# Interface substitutions in a minibinder against a YbhB/YbcL family Raf kinase inhibitor-like protein

Target sequence: MKLESSDFKHGEAIPSVFTCQGEDRSPSLKISDVPAEAKSLVLILDDPDAPNGRWVHWLVWNIPPETGGIDGNHVPKEAVQGKNSWGRTSYGGPCPPSGTHRYFFKLYALDEMLSLSSADVKALEKEMEPYIIDQSELMGTYSKK

Starting binder sequence: MEDFPKLFERFDNYLKAGDEEAALEILEELFKEDKFMFMYAIKEVKRNKKVSPELKREAEELVEELDNQ

Predicted complex (target, then binder):
């Protein structure tokens, strides 16, 4: 399974249009090579470099496995968005006050649908863990300009 | 100071209710005590279309002050 973006390559800087210093919209995400057994996908965006540990930016589950692309306006209606680390239930982009932070878009293929109607990252990860059959990630960096 | 999840929830509720004096007090507290969380509170002020131009200006002044430190 592959997760890619047309807006930046793995290990490259995330353009400021996708951050708090721009429009704060999600970058274009492209999904390919999903296992045939997958019944749903999960997307998690997090920053491990935050001063108090992992900072979660975006949670999406029950993404149809045939979904080829995701951005802020193209989240499938079947999918559910969860609470990020500051209580928002949609994408919120990089906003580090200083230094360079890494941002991981993590994609999981599940062999089940999840029955969660709402969740934070801890609840989502606990519920999905038995059903994970594949995963991939895309990492971008950001420094305050 | 409260735990950040509770403090940010109160901040968000003040913004939704239009209590901008209370929201500004929380912004000023974050500016002094936690600059990382301050940036995410500022992000929510900027995205909120119902926030007055006055609160947006005060928030921007705090960001400019942060940049000059």
């Amino acid at each position: 399974m592959k997760l890619e973006s047309s807006d930046f390559k793995h290990g490259e800087a995330i353009p400021s249009v996708f951050t708090c210093q721009g429009e704060d919209r999600s970058p274009s995400l492209k999904i390919s090579d999903v296992p045939a057994e997958a019944k749903s996908l999960v997307l998690i965006l997090d920053d491990p470099d935050a001063p108090n540990g992992r900072w979660v930016h975006w949670l999406v589950w029950n993404i149809p496995p045939e979904t080829g692309g995701i951005d802020g306006n193209h989240v499938p209606k079947e999918a559910v968005q969860g609470k990020n680390s500051w209580g928002r239930t949609s994408y919120g982009g990089p906003c580090p006050p200083s230094g360079t932070h890494r941002y991981f878009f993590k994609l999981y293929a599940l062999d089940e649908m999840l029955s969660l109607s709402s969740a934070d990252v801890k609840a989502l990860e606990k519920e999905m863990e038995p059903y994970i059959i594949d995963q991939s990630e895309l990492m971008g960096t950001y420094s305050k300009k | 100071m409260e735990d950040f999840p509770k403090l940010f929830e109160r901040f968000d509720n003040y913004l939704k209710a239009g209590d901008e004096e209370a929201a500004l007090e929380i912004l000023e507290e974050l500016f002094k005590e936690d600059k990382f969380m301050f940036m995410y509170a500022i992000k929510e002020v900027k995205r909120n279309k119902k926030v007055s131009p006055e609160l947006k200006r005060e928030a921007e002044e705090l960001v400019e002050e942060l940049d000059n430190q």

The target, a YbhB/YbcL family Raf kinase inhibitor-like protein, presented a site made mostly of loops. Its Trp55 and Trp86, with Ala50, Pro51, Cys95 and Pro97, offered nonpolar surface, while Asp24, Arg88 and Lys144 supplied charges. The 69-residue binder met this site chiefly through helix 3, with further contacts from helices 1 and 4. All structures and outcomes were computed rather than measured, each effect coming from a comparison of predicted interfaces.

Each round altered the parent sequence, meaning the best design up to that point.

## Helix 3 and the target's tryptophans

Round 1 changed binder phenylalanine 36 to methionine, methionine 37 to phenylalanine and lysine 43 to arginine, and the modelled interaction became stronger. All three lay on helix 3. Met36 kept the old ring's contacts with target Ala50, Pro51, Trp55 and Pro97, giving up His101. Phe37 reached both target Trp55 and Trp86, where methionine had met only Trp55. Arg43 retained the salt bridge to target Asp24 and the contact with Cys20, but left Trp86 and Cys95.

Elsewhere, binder Asp12 gained a salt bridge to target Arg88. An aromatic ring spanning both tryptophans was a plausible source of the improvement, although no substitution was tested alone. This variant became the parent sequence.

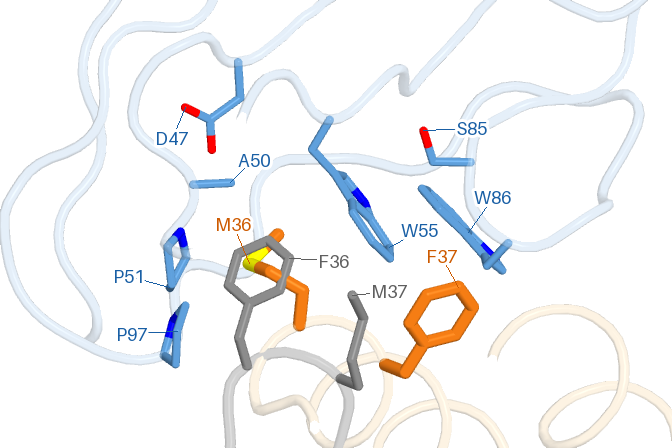
Binder phenylalanine 36 to methionine and methionine 37 to phenylalanine, with old side chains gray, new ones orange, and target residues including Trp55, Trp86 and Pro97 blue. Only one of the repeated predictions is pictured each time, with dashes for its possible hydrogen bonds; only those that persist from model to model count as bonds in the text.

In round 2, phenylalanine 37 to tryptophan and arginine 43 to methionine made the modelled interaction far weaker. Trp37 still touched both target tryptophans, but neutral Met43 lay against target Cys20 and Gln21 with no salt bridge to Asp24. On helix 1, Phe8 lost target Trp86 and Asp12 lost target Arg88. The bulkier ring, the missing charge or both may have shifted the binder. Neither substitution was kept.

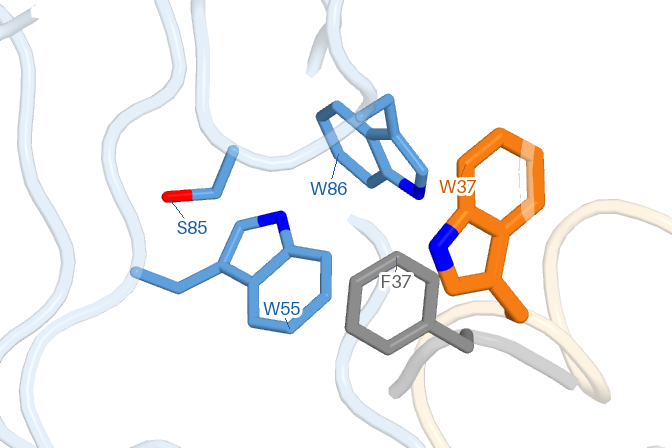
Binder phenylalanine 37 to tryptophan, beside target Trp55, Ser85 and Trp86.

Round 3 combined phenylalanine 8 to leucine with methionine 36 to glutamate, and predicted binding fell sharply. In the parent sequence, Phe8 rested on target Trp86 and Met36 filled the patch around target Pro51 and Trp55. The variant could not be placed reliably, so its contacts were unknown. Burying a carboxylate among nonpolar groups is generally costly and may have contributed.

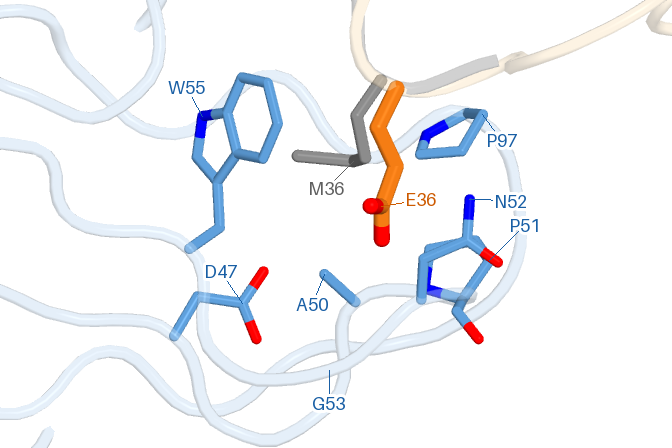
Binder methionine 36 to glutamate, overlaid on the parent pose near target Ala50, Pro51, Trp55 and Pro97.

Methionine 36 to glutamate recurred in round 4, now with phenylalanine 37 to methionine, and the modelled interaction was again much weaker. No dependable arrangement emerged. Glutamate was the common suspect in these two rounds, though this variant also removed the ring that had spanned target Trp55 and Trp86.

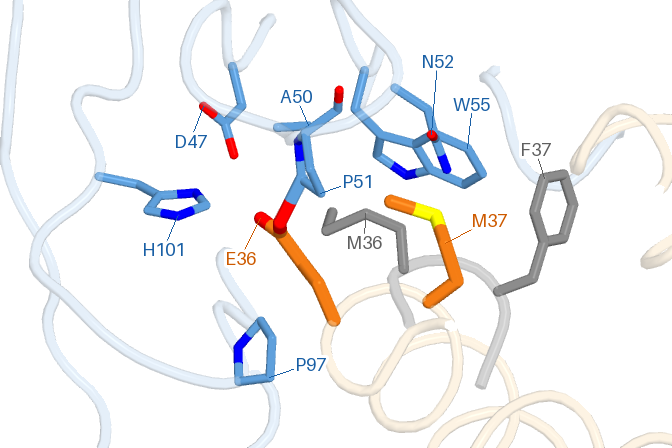
Binder methionine 36 to glutamate and phenylalanine 37 to methionine, with target Ala50, Pro51, Trp55 and Pro97.

Round 5 changed phenylalanine 37 to tyrosine and tyrosine 40 to methionine, which weakened the modelled interaction. Tyr37 held both target tryptophans and added a hydrogen bond to the backbone of target Ser85. One helical turn along, Tyr40 had touched target Trp55, Trp86 and Cys95 and hydrogen-bonded to the Gly93 backbone, whereas Met40 kept only Trp86. The loss of that ring and its hydroxyl probably outweighed the new bond, and the parent sequence stood.

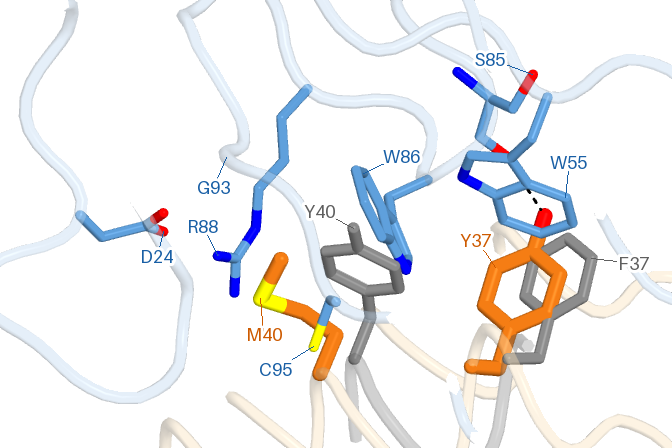
Binder tyrosine 40 to methionine and phenylalanine 37 to tyrosine, among target Trp55, Ser85, Trp86, Gly93 and Cys95.

With methionine 39 to tyrosine, tyrosine 40 to threonine and aspartate 67 to tyrosine, round 6 gave a far weaker modelled interaction. Met39 had lain against target Cys95 and Pro97, and Asp67 on helix 4 had paired with target Lys144. The variant's position was uncertain. Threonine was probably too short to replace Tyr40, and a neutral Tyr67 could not form the salt bridge, but the effects could not be separated.

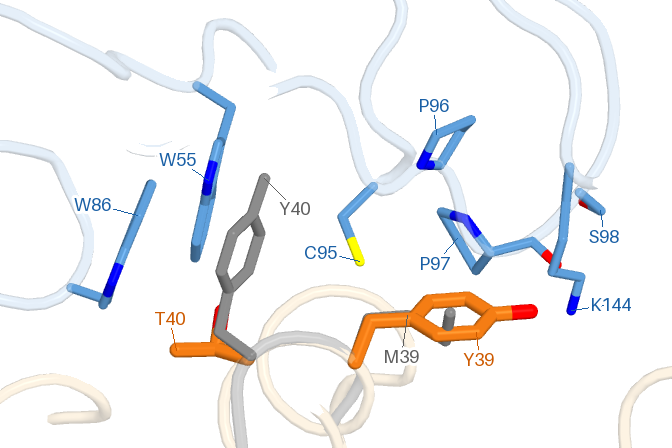
Binder tyrosine 40 to threonine and methionine 39 to tyrosine, superimposed on the parent pose with target Trp55, Trp86, Cys95 and Pro97.

## Target Arg88 and the loop from Cys20 to Asp24

Round 7 changed aspartate 12 to serine and arginine 47 to histidine, and the modelled interaction strengthened. On helix 1, Ser12 made a hydrogen bond to target Arg88 in place of the salt bridge. Position 47 on helix 3 stayed peripheral, with arginine grazing target Glu23 and Asp24 and histidine grazing Cys20 and Gly22.

These direct contacts did not explain the gain, which may have come from a resettling of the interface. Binder Phe8 now reached target Arg88, the Met36 backbone hydrogen-bonded to target Trp86, and Tyr40 gained target Cys20 while leaving Trp55. Binder Asp34 lost its hydrogen bond to target Asn52, and Met39 left target Cys95. Both substitutions were carried into the new parent sequence.

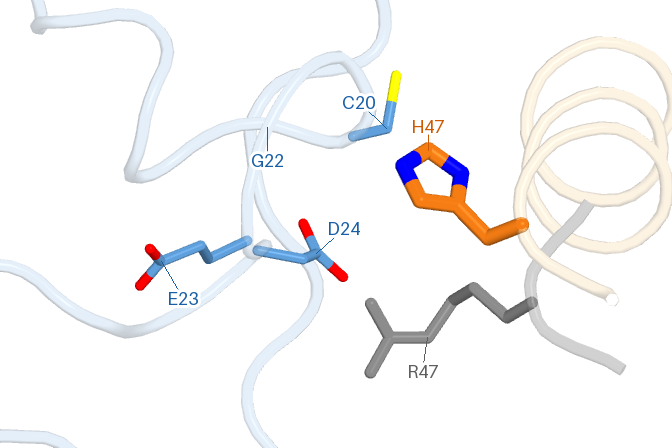
Binder arginine 47 to histidine, next to target Cys20, Gly22, Glu23 and Asp24.

Phenylalanine 37 to tyrosine, tyrosine 40 to leucine and arginine 43 to leucine, tested in round 8, greatly weakened the modelled interaction. In the parent sequence, Tyr40 now hydrogen-bonded to target Asp24, and Arg43 to the backbone of target Cys20 and Gly22. The variant had no reliable placement. Leucine side chains cannot make such bonds, which suggested that this loop favored polar partners.

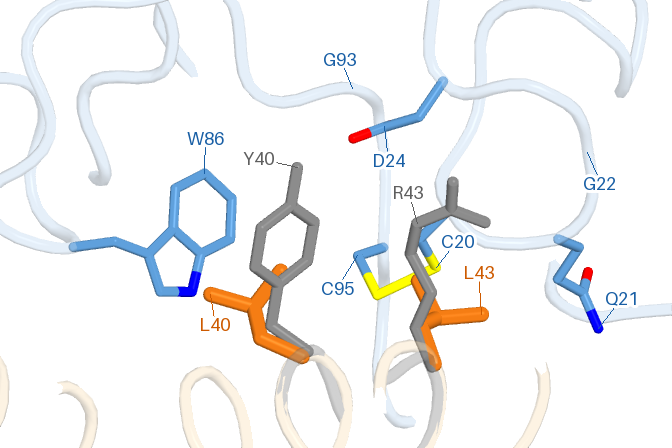
Binder tyrosine 40 to leucine and arginine 43 to leucine, overlaid on the parent pose by target Cys20, Gly22, Asp24 and Trp86.

Round 9 joined phenylalanine 37 to tyrosine with arginine 43 to methionine and leucine 66 to isoleucine. The modelled interaction became far weaker. Tyr37 again kept the target tryptophans and bonded to the Ser85 backbone, while Ile66 on helix 4 preserved the contact with target Pro97. Met43 still touched target Cys20 and Asp24 but lacked arginine's hydrogen bonds. That was the clearest loss, although a cost from the other substitutions could not be excluded.

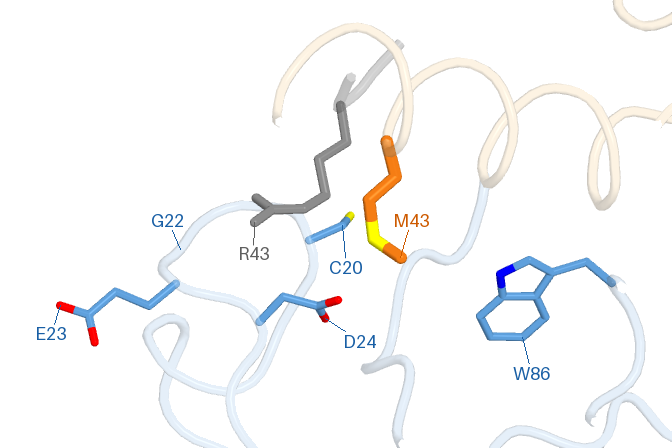
Binder arginine 43 to methionine, with target Cys20, Gly22, Asp24 and Trp86.

In round 10, aspartate 34 to valine, phenylalanine 37 to glycine and tyrosine 40 to arginine produced a large drop in predicted binding. Asp34, in a binder loop, had only brushed target Asn52 and Trp55, so the other two changes seemed likelier causes. Glycine removed the ring against the tryptophans and tends to destabilize helices, while arginine put a charge where tyrosine had met target Trp86 and Cys95. The resulting complex was too uncertain to interpret.

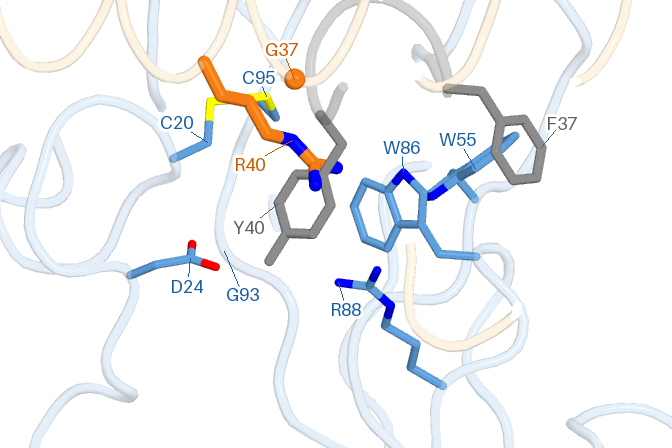
Binder tyrosine 40 to arginine and phenylalanine 37 to glycine, set on the parent pose among target Asp24, Trp55, Trp86 and Arg88.

Round 11 changed phenylalanine 37 to tryptophan and arginine 43 to proline, leaving the modelled interaction much weaker. Trp37 touched target Trp86 but no longer Trp55. Pro43 scarcely reached target Cys20, made no hydrogen bonds to the loop and may have distorted helix 3. As in round 2, the other Trp37 variant, binder Tyr40 turned to target Arg88 and positions 8 and 12 lost their contacts, hinting that the larger ring disturbed the fit.

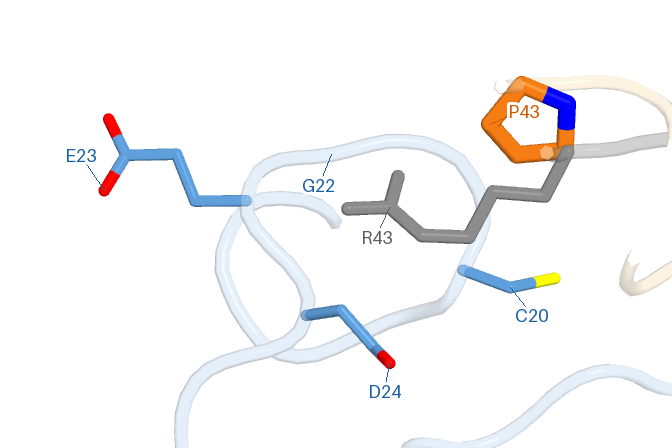
Binder arginine 43 to proline, opposite target Cys20, Gly22, Glu23 and Asp24.

Glutamate 44 to leucine and aspartate 67 to glutamate followed in round 12, and the modelled interaction weakened severely. Glu44 on helix 3 had formed a salt bridge with target Arg88, as had Asp67 with target Lys144. No trustworthy geometry was obtained for the variant. Because position 67 kept its charge, removing the acid opposite Arg88 was the more probable cause.

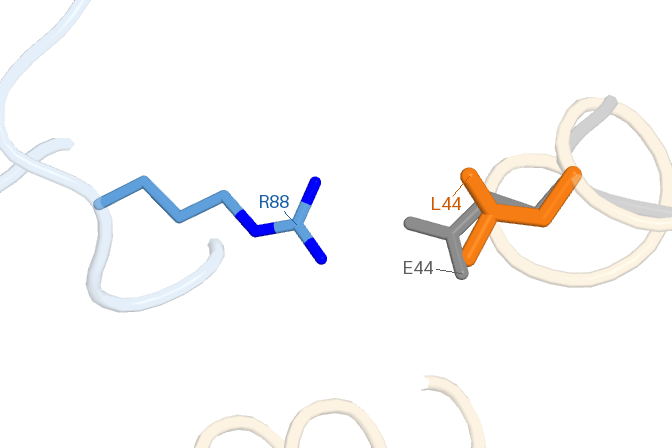
Binder glutamate 44 to leucine, superimposed on the parent pose beside target Arg88.

Round 13 introduced proline 5 to isoleucine, phenylalanine 8 to tyrosine and arginine 43 to lysine, with the modelled interaction essentially unchanged. On helix 1, Ile5 settled against target Trp86 and Gly87, which proline had only skimmed, and Tyr8 kept the contacts with target Trp86 and Arg88. Lys43 exchanged arginine's backbone hydrogen bonds for a salt bridge to target Asp24, while binder His47 picked up a bond to the target Gly22 backbone. Either positive residue therefore appeared acceptable at position 43. The parent sequence was retained.

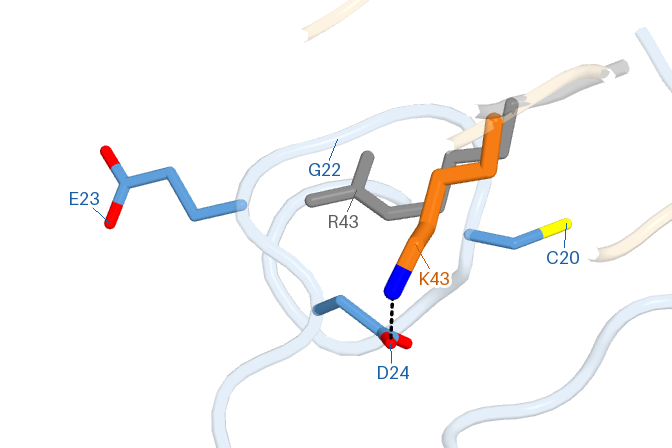
Binder arginine 43 to lysine, near target Cys20, Gly22, Glu23 and Asp24.

## The patch around target Pro97 and the polar contacts

In round 14, serine 12 to threonine and methionine 36 to leucine made the modelled interaction far weaker. Thr12 kept the hydrogen bond to target Arg88. Leu36 retained target Ala50, Trp55 and Pro97 and the backbone bond to Trp86, but traded Pro51 for Cys95. Such small differences did not account for the size of the loss, though branched leucine may have fitted the patch less well than flexible methionine.

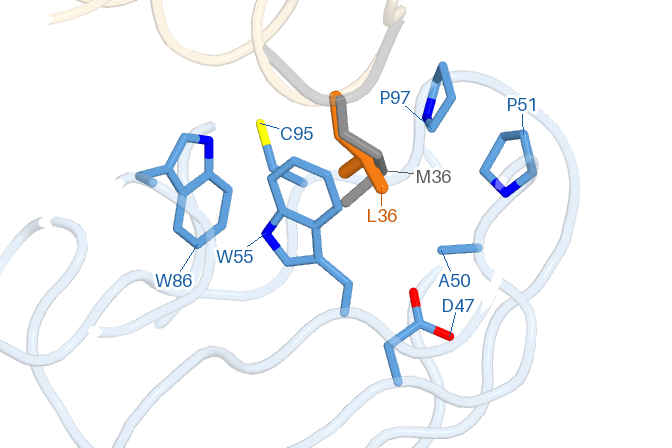
Binder methionine 36 to leucine, among target Ala50, Pro51, Trp55, Cys95 and Pro97.

Round 15 changed glutamate 44 to aspartate and leucine 66 to tyrosine, and predicted binding stayed about level. Asp44 preserved the salt bridge to target Arg88, and Tyr66 lay against target Pro97 as leucine had. Binder Arg43 lost its backbone hydrogen bonds and approached the like charge of target Arg88, perhaps offset by new contacts from binder Tyr40 to target Gly92 and binder His47 to target Gly22. Together with round 12, this suggested that charge mattered more than length at position 44. Neither substitution was adopted.

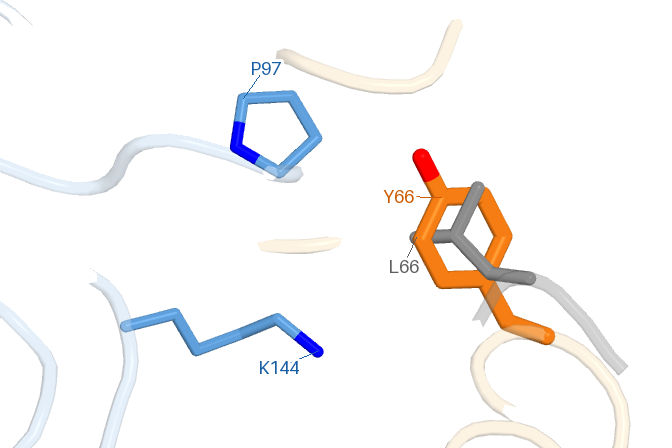
Binder leucine 66 to tyrosine, with target Pro97 and Lys144.

Lysine 35 to leucine, methionine 36 to tyrosine and leucine 66 to glutamate made up round 16, in which the modelled interaction grew much weaker. Leu35 on helix 3 kept the contact with target Pro97, whereas Glu66 gave it up for a salt bridge to target Lys144. Tyr36 held methionine's contacts, also touched target Trp86 and Pro96, and hydrogen-bonded to Asp47. However, binder Arg43 lost its bonds to target Cys20 and Gly22. Round 15 had tolerated that loss, so the explanation remained incomplete, but added contacts clearly did not guarantee a better prediction.

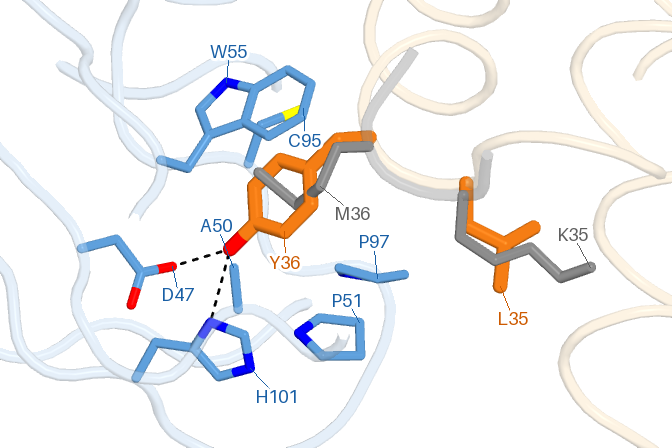
Binder methionine 36 to tyrosine and lysine 35 to leucine, beside target Asp47, Pro51, Trp55 and Pro97.

Round 17 tested phenylalanine 8 to tyrosine, aspartate 34 to glutamine and methionine 36 to arginine, and the modelled interaction weakened sharply. The binder had no well-defined position on the target. Tyr8 had been tolerated in round 13 and Asp34 made little contact, so suspicion fell on Arg36. Like glutamate earlier, it brought a charge to a position facing the nonpolar target residues Ala50, Pro51, Trp55 and Pro97.

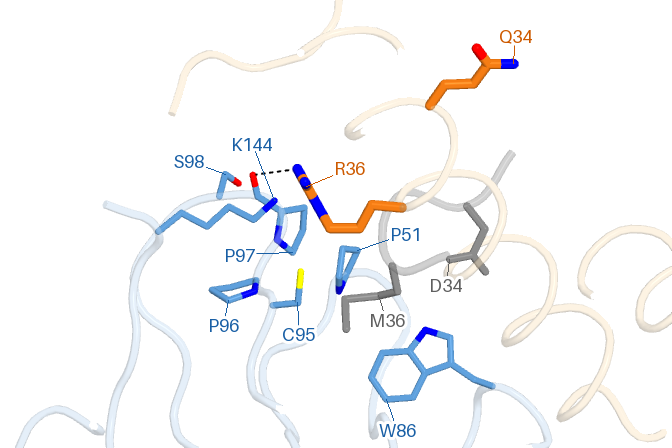
Binder methionine 36 to arginine and aspartate 34 to glutamine, with target Pro51, Trp86, Cys95 and Pro97.

In round 18, tyrosine 40 to leucine and arginine 43 to glutamate gave a far weaker modelled interaction. New contacts could not be assigned with confidence. Leucine lacked the hydroxyl that had bonded to target Asp24. Glutamate could not donate arginine's hydrogen bonds to the target Cys20 and Gly22 backbone, and was likely to be repelled by Asp24.

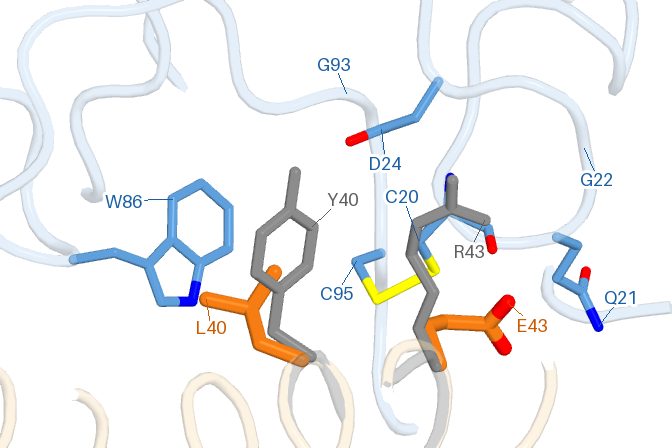
Binder tyrosine 40 to leucine and arginine 43 to glutamate, overlaid on the parent pose near target Cys20, Gly22, Asp24 and Trp86.

## The whole interface

The best design was the parent sequence established in round 7: MEDFPKLFERFSNYLKAGDEEAALEILEELFKEDKMFFMYAIREVKHNKKVSPELKREAEELVEELDNQ

It carried Met36, Phe37 and Arg43 from round 1, with Ser12 and His47 from round 7. Its modelled interaction was far stronger than that of the starting binder, and its interface was predicted with confidence.

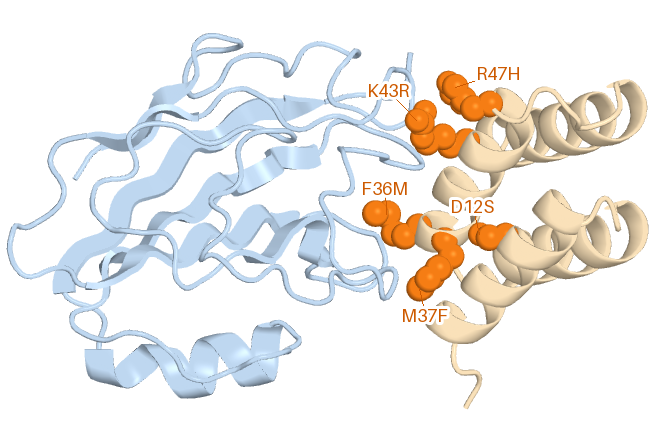
The final complex, with the target pale blue, the binder pale orange and side chains that differ from the start as orange spheres.

The predictions favored an interface carried by binder positions 36, 37, 40, 43 and 44 on helix 3, although each preference was inferred from grouped substitutions. They favored methionine at 36 against target Ala50, Pro51, Trp55 and Pro97, and phenylalanine at 37 across target Trp55 and Trp86. Tyrosine at 40 supplied a ring for target Trp86 and Cys95 and a hydroxyl for Asp24. Position 43 suited arginine or lysine facing the target loop from Cys20 to Asp24, and position 44 suited either acid opposite target Arg88.

Around this core, the favored designs had an aromatic residue at 8, serine at 12 together with histidine at 47, leucine or tyrosine at 66 against target Pro97, and aspartate at 67 by target Lys144. The predictions disfavored variants with a charge, leucine or tyrosine at 36, any tested replacement of Phe37 or Tyr40, a neutral or acidic residue at 43, or leucine in place of the acid at 44.